# A minibinder against a mycobacterial exonuclease domain

The target is an exonuclease domain-containing protein from Mycobacteriaceae, possibly just one domain of it. Its binding site spans helices and loops, mixing acidic, hydrophobic and histidine side chains.

Target sequence: MSAVVFLDTETDSEGCGKQAWEIAMIRRDSHGGQREITIFVDIDDLNIETANPRSLHISGFYTRHPHFGAALHPGQYHVREAVAAQLVHEWTAEAAVYGIHIGFDTDCLERMLEDHGLRPAWFYEPQDVVDLANSFLLRQGHMPAHDVEQASAQCGVPVPGADRHTALGDARWAQRWFDQVCLPVGPVT

Starting binder: MSALQKQLAKHEKIIAEFKEWMDEVMNSDDDSAETQKLRKELKGKYINMNKEKIRLQEMIAAE

The predicted pose of the binder on its target:
Amino acid sequence: MSAVVFLDTETDSEGCGKQAWEIAMIRRDSHGGQREITIFVDIDDLNIETANPRSLHISGFYTRHPHFGAALHPGQYHVREAVAAQLVHEWTAEAAVYGIHIGFDTDCLERMLEDHGLRPAWFYEPQDVVDLANSFLLRQGHMPAHDVEQASAQCGVPVPGADRHTALGDARWAQRWFDQVCLPVGPVT
Amino acid sequence: MSALQKQLAKHEKIIAEFKEWMDEVMNSDDDSAETQKLRKELKGKYINMNKEKIRLQEMIAAE
């Protein structure tokens, strides 16, 4: 396994029909190089009529989505869902995928990929950094906290501040968590 | 219909869905500190959404 991806999404609901409106990926290749992307799915492809306004509020949709006038920063892209699916496919190609409660994210991304004629390109089942952290804490003789922010603190991993509940902020959080509790594969120099 | 007119129509649907939820929160009997904080946040977002609506309308008028 030569590449890893740290991934997070922000979605319009928590149900089985949930759709990602913001996607972030941090790809670390086998040579130690790293790149990041943030994707905003165009409003025309989002099913707003069936979305949960509370979920959209909590995820920051009404303030951060470019539809509401938010500016794009370097590494952020506002694209149609078909392009988002292609990017997710390309960025996760032949990589192990990690994230916080990653099954939530990959459930909606697998559906998005399928809707656009693609299959997941990543290796193996995505791995939840919370599970890795729980194993780490138990080996240290600690009972893992149920709350992910408390568990993060137990591992000595800073919880995101202002960028909490952003896809990139939470993907970076997953990356910090992975680096703290996993034996890292050293970069090739 | 222009691209901006389609965008405005979508924005108006978003405001309508948001307002329906906001009205439920405003009309709730819940007087908790959490609900009062949420009410303030929703009012602020609603104002900003209407500012964006006006901006879109002005852009359409300038076409």

All structures and outcomes here come from comparing computer predictions of the interface, and none is measured. Every edit is made in the binder, on the best design so far.

## The aromatic patch and its surroundings

Is the binder predicted to be worse with leucine in place of Met49? Yes, it binds worse in the model. Met49, on binder helix 2, rests against target Tyr62. The leucine variant cannot be placed reliably, so contacts do not explain the loss. Methionine stays.

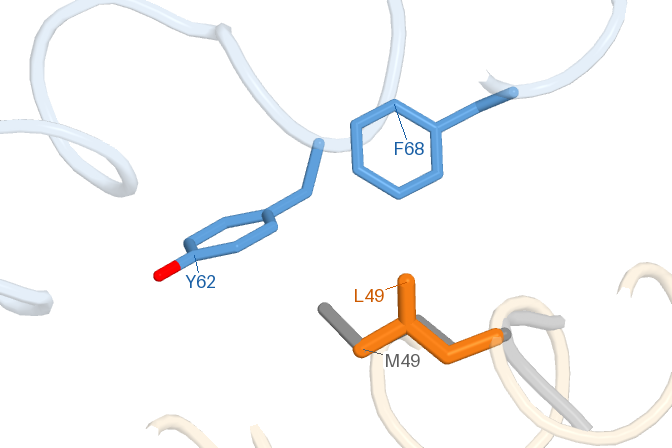
Leucine (orange) in place of Met49 (gray), overlaid on the earlier pose, with target Tyr62 and Phe68 (blue). Only one of the repeated predictions is pictured each time, with dashes for its possible hydrogen bonds; some don't hold up in repeat predictions, and the text doesn't count them.

Does a variant with leucines in place of Lys10 and Lys13, arginine in place of Glu41 and tyrosine in place of Glu52 retain less predicted affinity? Yes, far less, and it is dropped. Originally, Lys10 touches target Ile43 and Ile48 and hydrogen-bonds to the target's Leu46 backbone. Lys13 forms a salt bridge with target Glu49, Glu41 hydrogen-bonds to target His57, and Glu52 meets target Phe68. Losing polar links may matter, but the new pose is uncertain and no edit is isolated.

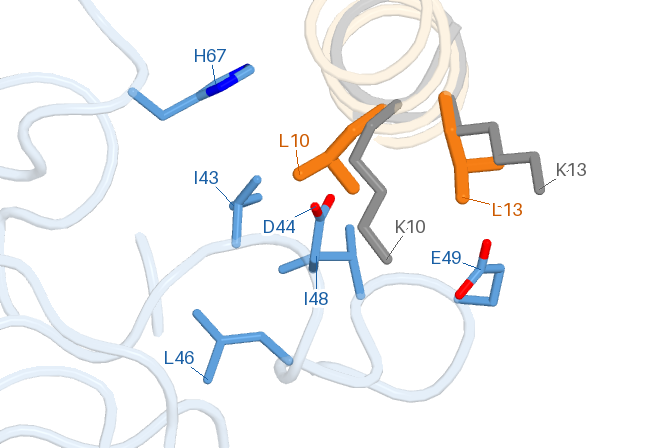
Leucines in place of Lys10 and Lys13, overlaid on the earlier pose, with target Ile43, Leu46, Ile48 and Glu49.

If we put valine in place of Lys10, leucine in place of Ile14, lysine in place of Met49 and methionine in place of Glu52, does the binder hold on differently? Yes, its predicted hold is far weaker, so the start stands. Ile14 sits among target Ile43, Ile48, Tyr62 and Phe68. Reshaping it while bringing a charge toward target Tyr62 could disturb this hydrophobic patch, though the model offers no dependable arrangement to check.

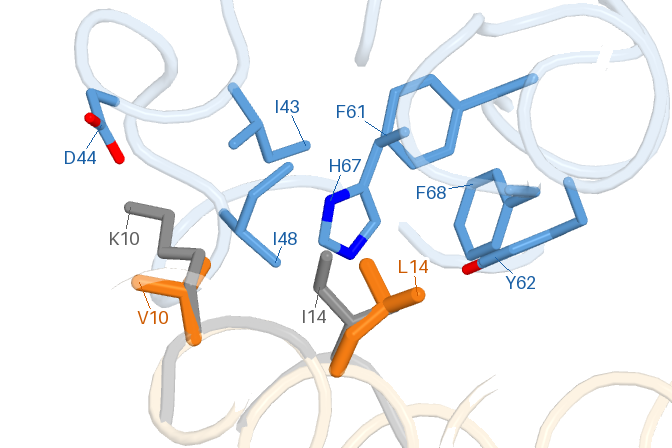
Leucine in place of Ile14 and valine in place of Lys10, overlaid on the earlier pose, with target Ile43, Ile48, Tyr62 and Phe68.

We need a binder at least as good as the start. Does tyrosine in place of Lys13, with glutamate in place of Trp21, histidine in place of Glu41 and glutamine in place of Leu42, clear that bar? No, it is predicted to fall far short. Trp21 lies against target Pro53, Arg54 and His57, and binder Glu41 and Leu42 also meet that histidine. The variant has no clear placement and is set aside. Losing tryptophan's broad ring is one plausible cause among several.

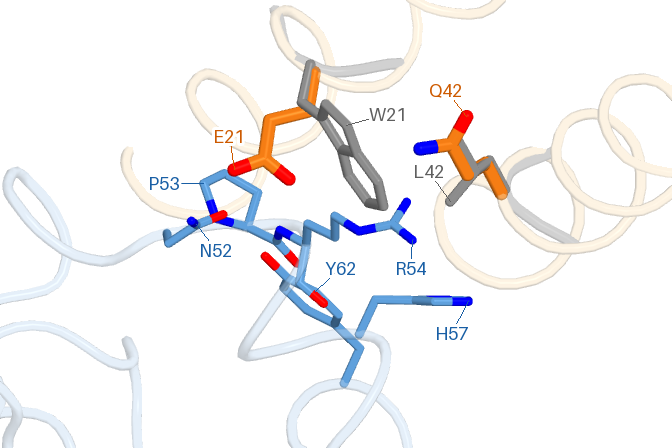
Glutamate in place of Trp21 and glutamine in place of Leu42, overlaid on the earlier pose, with target Pro53, Arg54 and His57.

Is the binder worse with valine in place of Glu52? No, it is predicted to bind far better, and becomes the best design so far. Both side chains touch target Phe68, but a small hydrocarbon probably suits that ring better than a carboxylate, which is costly to shield from water. Elsewhere, binder Lys10 takes over the salt bridge to target Glu49 from binder Lys13, and binder Lys45 gains contact with target Tyr62. Some packing against target Ile43 and Ile48 is lost.

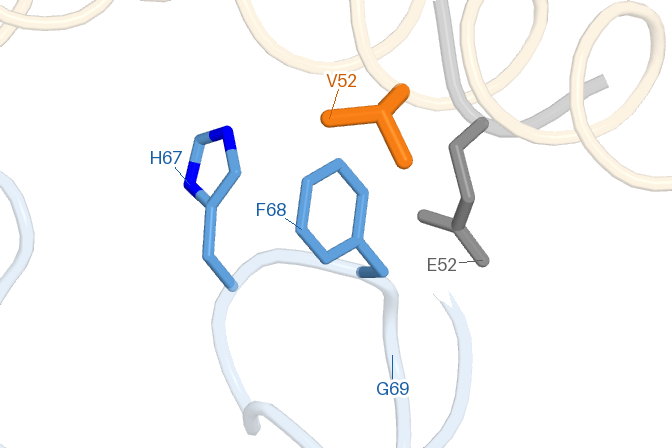
Valine in place of Glu52, with target His67, Phe68 and Gly69.

## Around target Glu49, Tyr62 and His67

Does arginine in place of Lys13 leave less affinity? No, predicted affinity is about the same, and lysine stays. Lysine rests against target Glu49, whereas arginine forms a salt bridge with it. Competition from water may leave that pairing worth little.

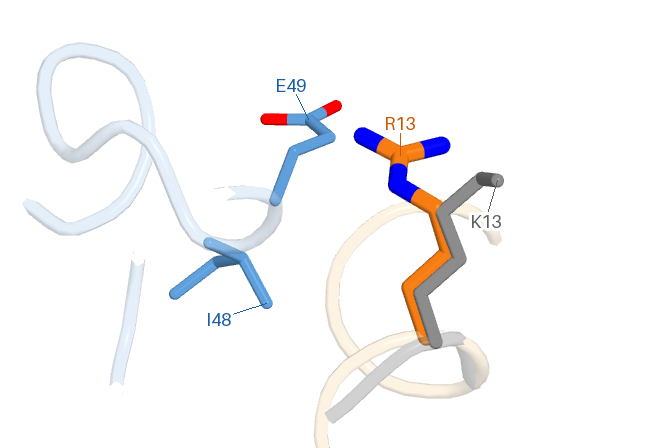
Arginine in place of Lys13, with target Ile48 and Glu49.

With leucine in place of His11, does the binder hold on any differently? Yes, it loses much of its predicted hold, so histidine stays. His11, on binder helix 1, hydrogen-bonds to target His67 and nestles against both it and target Phe68. Leucine has neither a ring nor a hydrogen-bonding side chain, which may explain why no convincing pose emerges.

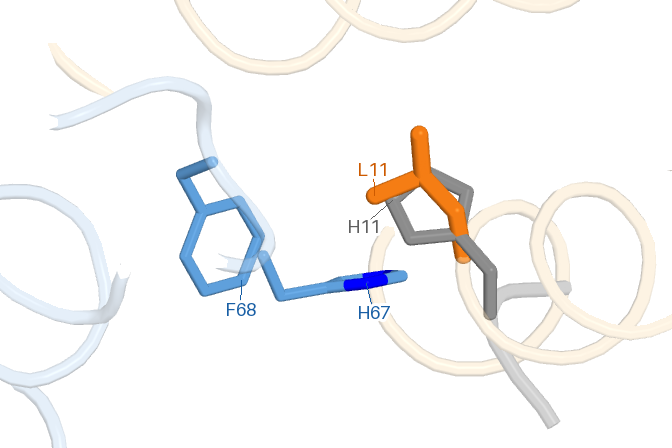
Leucine in place of His11, with target His67 and Phe68.

Does histidine in place of Phe18 at least match the best design so far? No, it falls far short in the prediction and is discarded. Phe18 leans on target Tyr62, while the variant's position is unresolved. A smaller, more polar ring seems a poor substitute here.

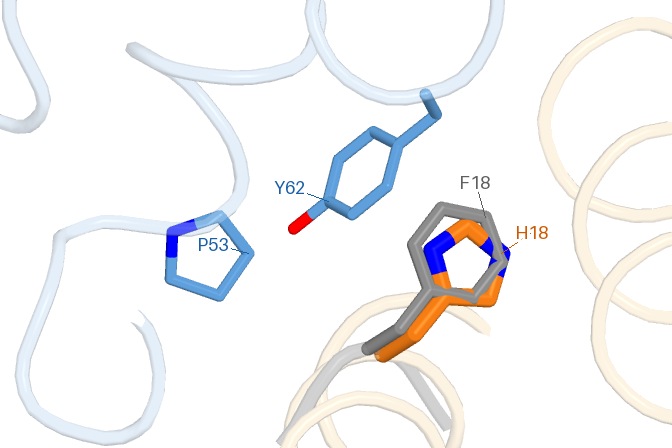
Histidine in place of Phe18, overlaid on the earlier pose, with target Pro53 and Tyr62.

Is the binder worse with isoleucine in place of Met49? No, modelled binding is about the same, and methionine remains. Both hydrophobic side chains reach target Tyr62 and Phe68. Shifts elsewhere may cancel out: binder Lys10, for example, gains packing against target Asp44 and Ile48 but loses its salt bridge.

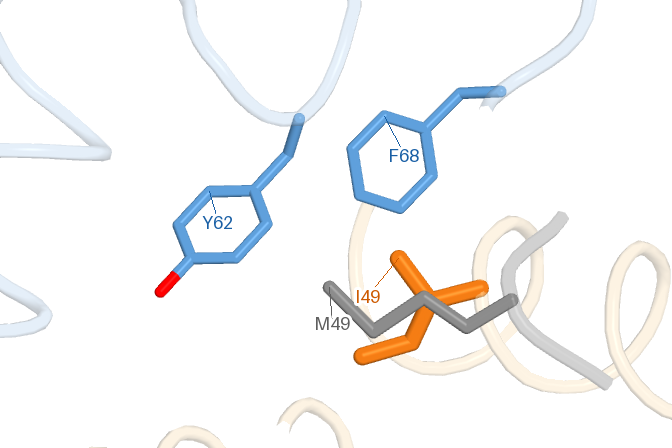
Isoleucine in place of Met49, with target Tyr62 and Phe68.

Does the variant with glutamate in place of His11 retain less affinity? Yes, far less is predicted, and it is rejected. No trustworthy contacts replace histidine's with target His67 and Phe68. Since both a greasy and an acidic substitute fare badly, this spot seems to favor histidine's combination of shape and hydrogen bonding.

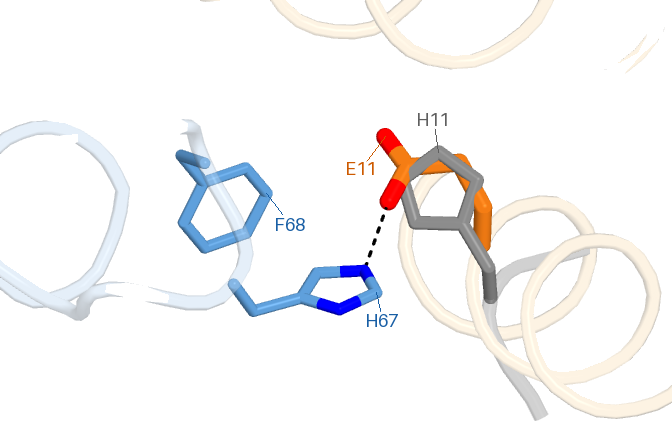
Glutamate in place of His11, with target His67 and Phe68.

## The aspartate edge and the neighboring face

Does lysine in place of Gln7 clear the bar set by the best design so far? Yes, it is predicted to surpass it, and is carried forward. Glutamine only grazes target Asp42, Asp44 and His67. Lysine forms salt bridges with both aspartates and lies along target Ile43 and His67, so complementary charge is the likely benefit. Binder Lys13 also regains its salt bridge to target Glu49.

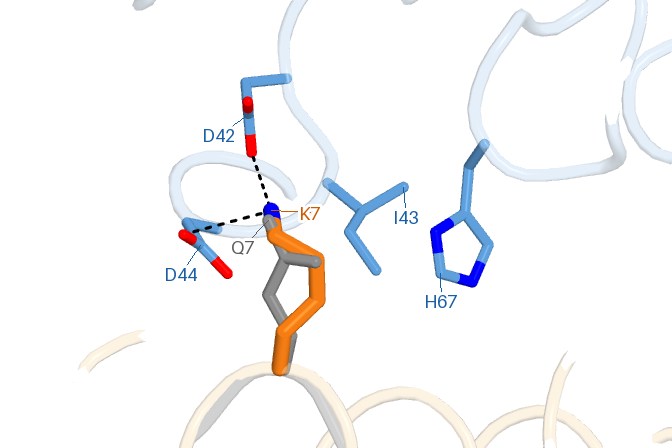
Lysine in place of Gln7, with target Asp42, Ile43, Asp44 and His67.

Is the binder worse with leucine in place of Lys13, alanine in place of Glu20, isoleucine in place of Lys45 and leucine in place of Met49? No, it is predicted to bind better, and all four edits are kept. Leu13 touches target Glu49 without the salt bridge, and neither residue at binder position 20 makes lasting contact. Ile45 gives up lysine's hydrogen bond and packing with target His57 but keeps target Tyr62. Leu49 leaves that tyrosine and keeps target Phe68.

A more hydrophobic face may help, though no single edit earns the credit. Leu49 alone ranks below the start, so its effect may depend on its neighbors or be outweighed here.

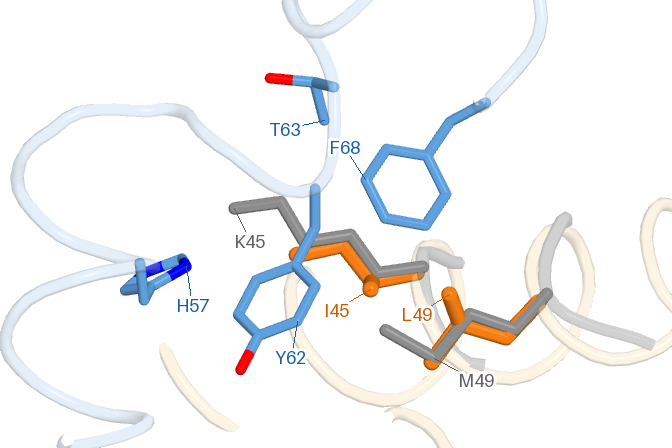
Isoleucine in place of Lys45 and leucine in place of Met49, with target His57, Tyr62 and Phe68.

If we put glutamate in place of Lys7, does the hold change? Yes, it is computed to be far weaker, so lysine stays. Lysine pairs with target Asp42 and Asp44, whereas the variant finds no assured position. Repulsion between like charges would fit the order seen here: lysine helps relative to glutamine, and glutamate hurts badly.

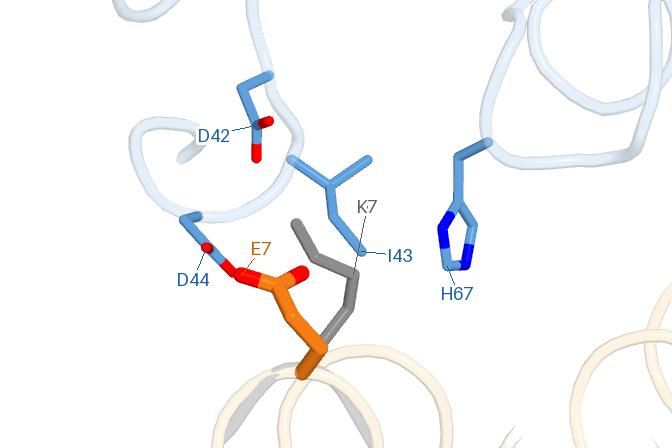
Glutamate in place of Lys7, overlaid on the earlier pose, with target Asp42 and Asp44.

Does aspartate in place of Lys7, with methionine in place of Ile14, glutamine in place of Phe18 and valine in place of Asn48, measure up to the best design so far? No, it is predicted to fall far short and is dropped. The original residues engage the target's aspartates and aromatic patch, with binder Asn48 hydrogen-bonding to the backbone of target Phe68. The variant sits differently: Asp7 pairs with target Arg80, Met14 meets target Val79 and Arg80, Gln18 brushes target Tyr77, and Val48 meets target Gln86 and Leu87. Changing several anchors together probably undermines the original fit.

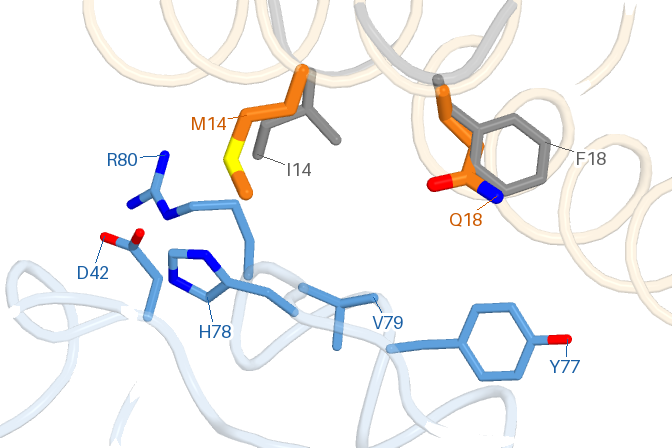
Methionine in place of Ile14 and glutamine in place of Phe18, with the old binder overlaid on the new pose by target Tyr77, Val79 and Arg80.

## Beside the target's histidines

Is the binder worse with valine in place of Leu42? No, predicted binding is about the same, and leucine stays. In this design Leu42 only skims target His57, and the shorter valine makes no consistent contact, so there is probably little to lose.

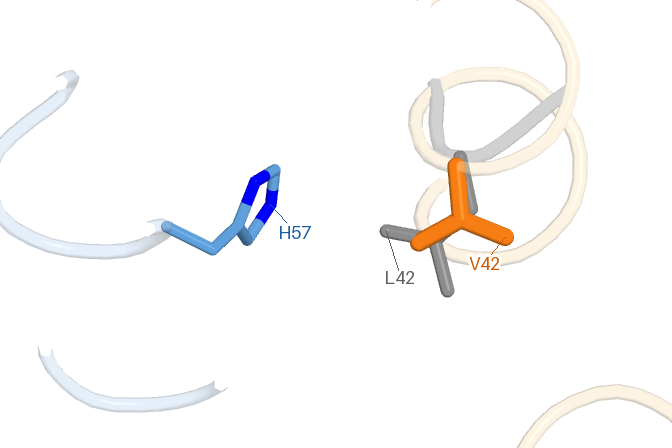
Valine in place of Leu42, with target His57.

Does a variant with tyrosine in place of His11, valine in place of Leu13, serine in place of Asn48 and methionine in place of Leu49 retain less affinity? Yes, far less in the prediction, and it is not kept. Tyr11 still touches target His67 and Phe68 but lacks histidine's hydrogen bond, and Ser48 loses the bond to the target's Phe68 backbone. Val13 meets target Ile48 instead of Glu49, while Met49 adds target Tyr62. The missing hydrogen bonds are plausible causes, though the edits cannot be separated.

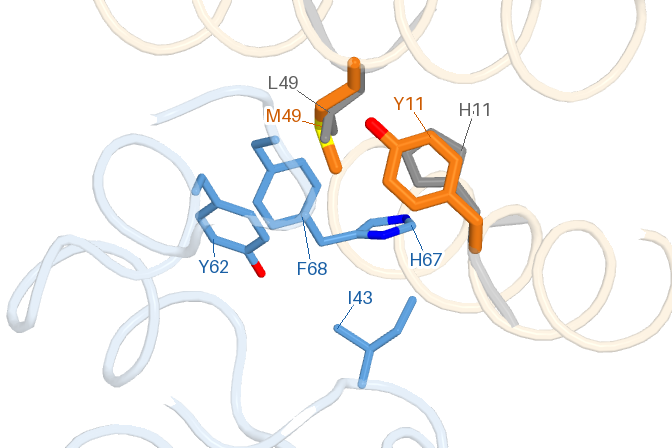
Tyrosine in place of His11 and methionine in place of Leu49, with target Tyr62, His67 and Phe68.

## The whole interface

The best design overall carries Lys7, Leu13, Ala20, Ile45, Leu49 and Val52. It is predicted to bind far better than the start, with a confidently modelled interface.

Its sequence: MSALQKKLAKHELIIAEFKAWMDEVMNSDDDSAETQKLRKELKGIYINLNKVKIRLQEMIAAE

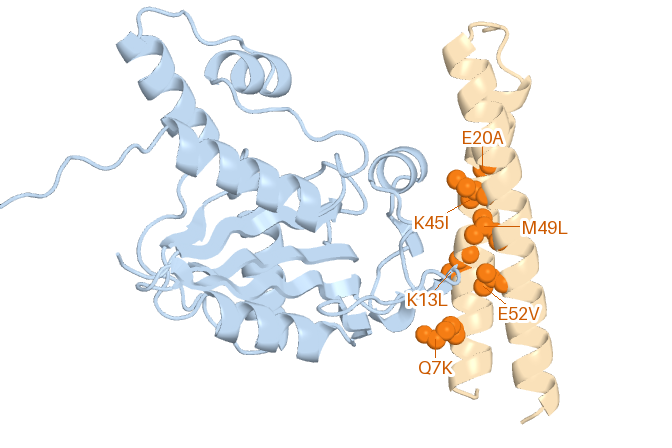
The final complex, with the target pale blue, the binder pale orange and side chains that differ from the start as orange spheres.

On binder helix 1, the predictions favor a positive Lys7 beside target Asp42 and Asp44, a hydrogen-bonding His11 at target His67, and a nonpolar Phe18 ring against target Tyr62. The binder's hydrophobic Ile14 and broad Trp21 also look worth keeping, though they are only changed alongside other residues. On helix 2, the predictions favor hydrophobic side chains at 45, 49 and especially 52, facing target Tyr62 and Phe68. Binder positions 13 and 42 tolerate conservative edits. The choices predicted to be worth avoiding are acids at binder positions 7, 11 and 52, a more polar ring at 18, and losing the hydrogen bond at 11.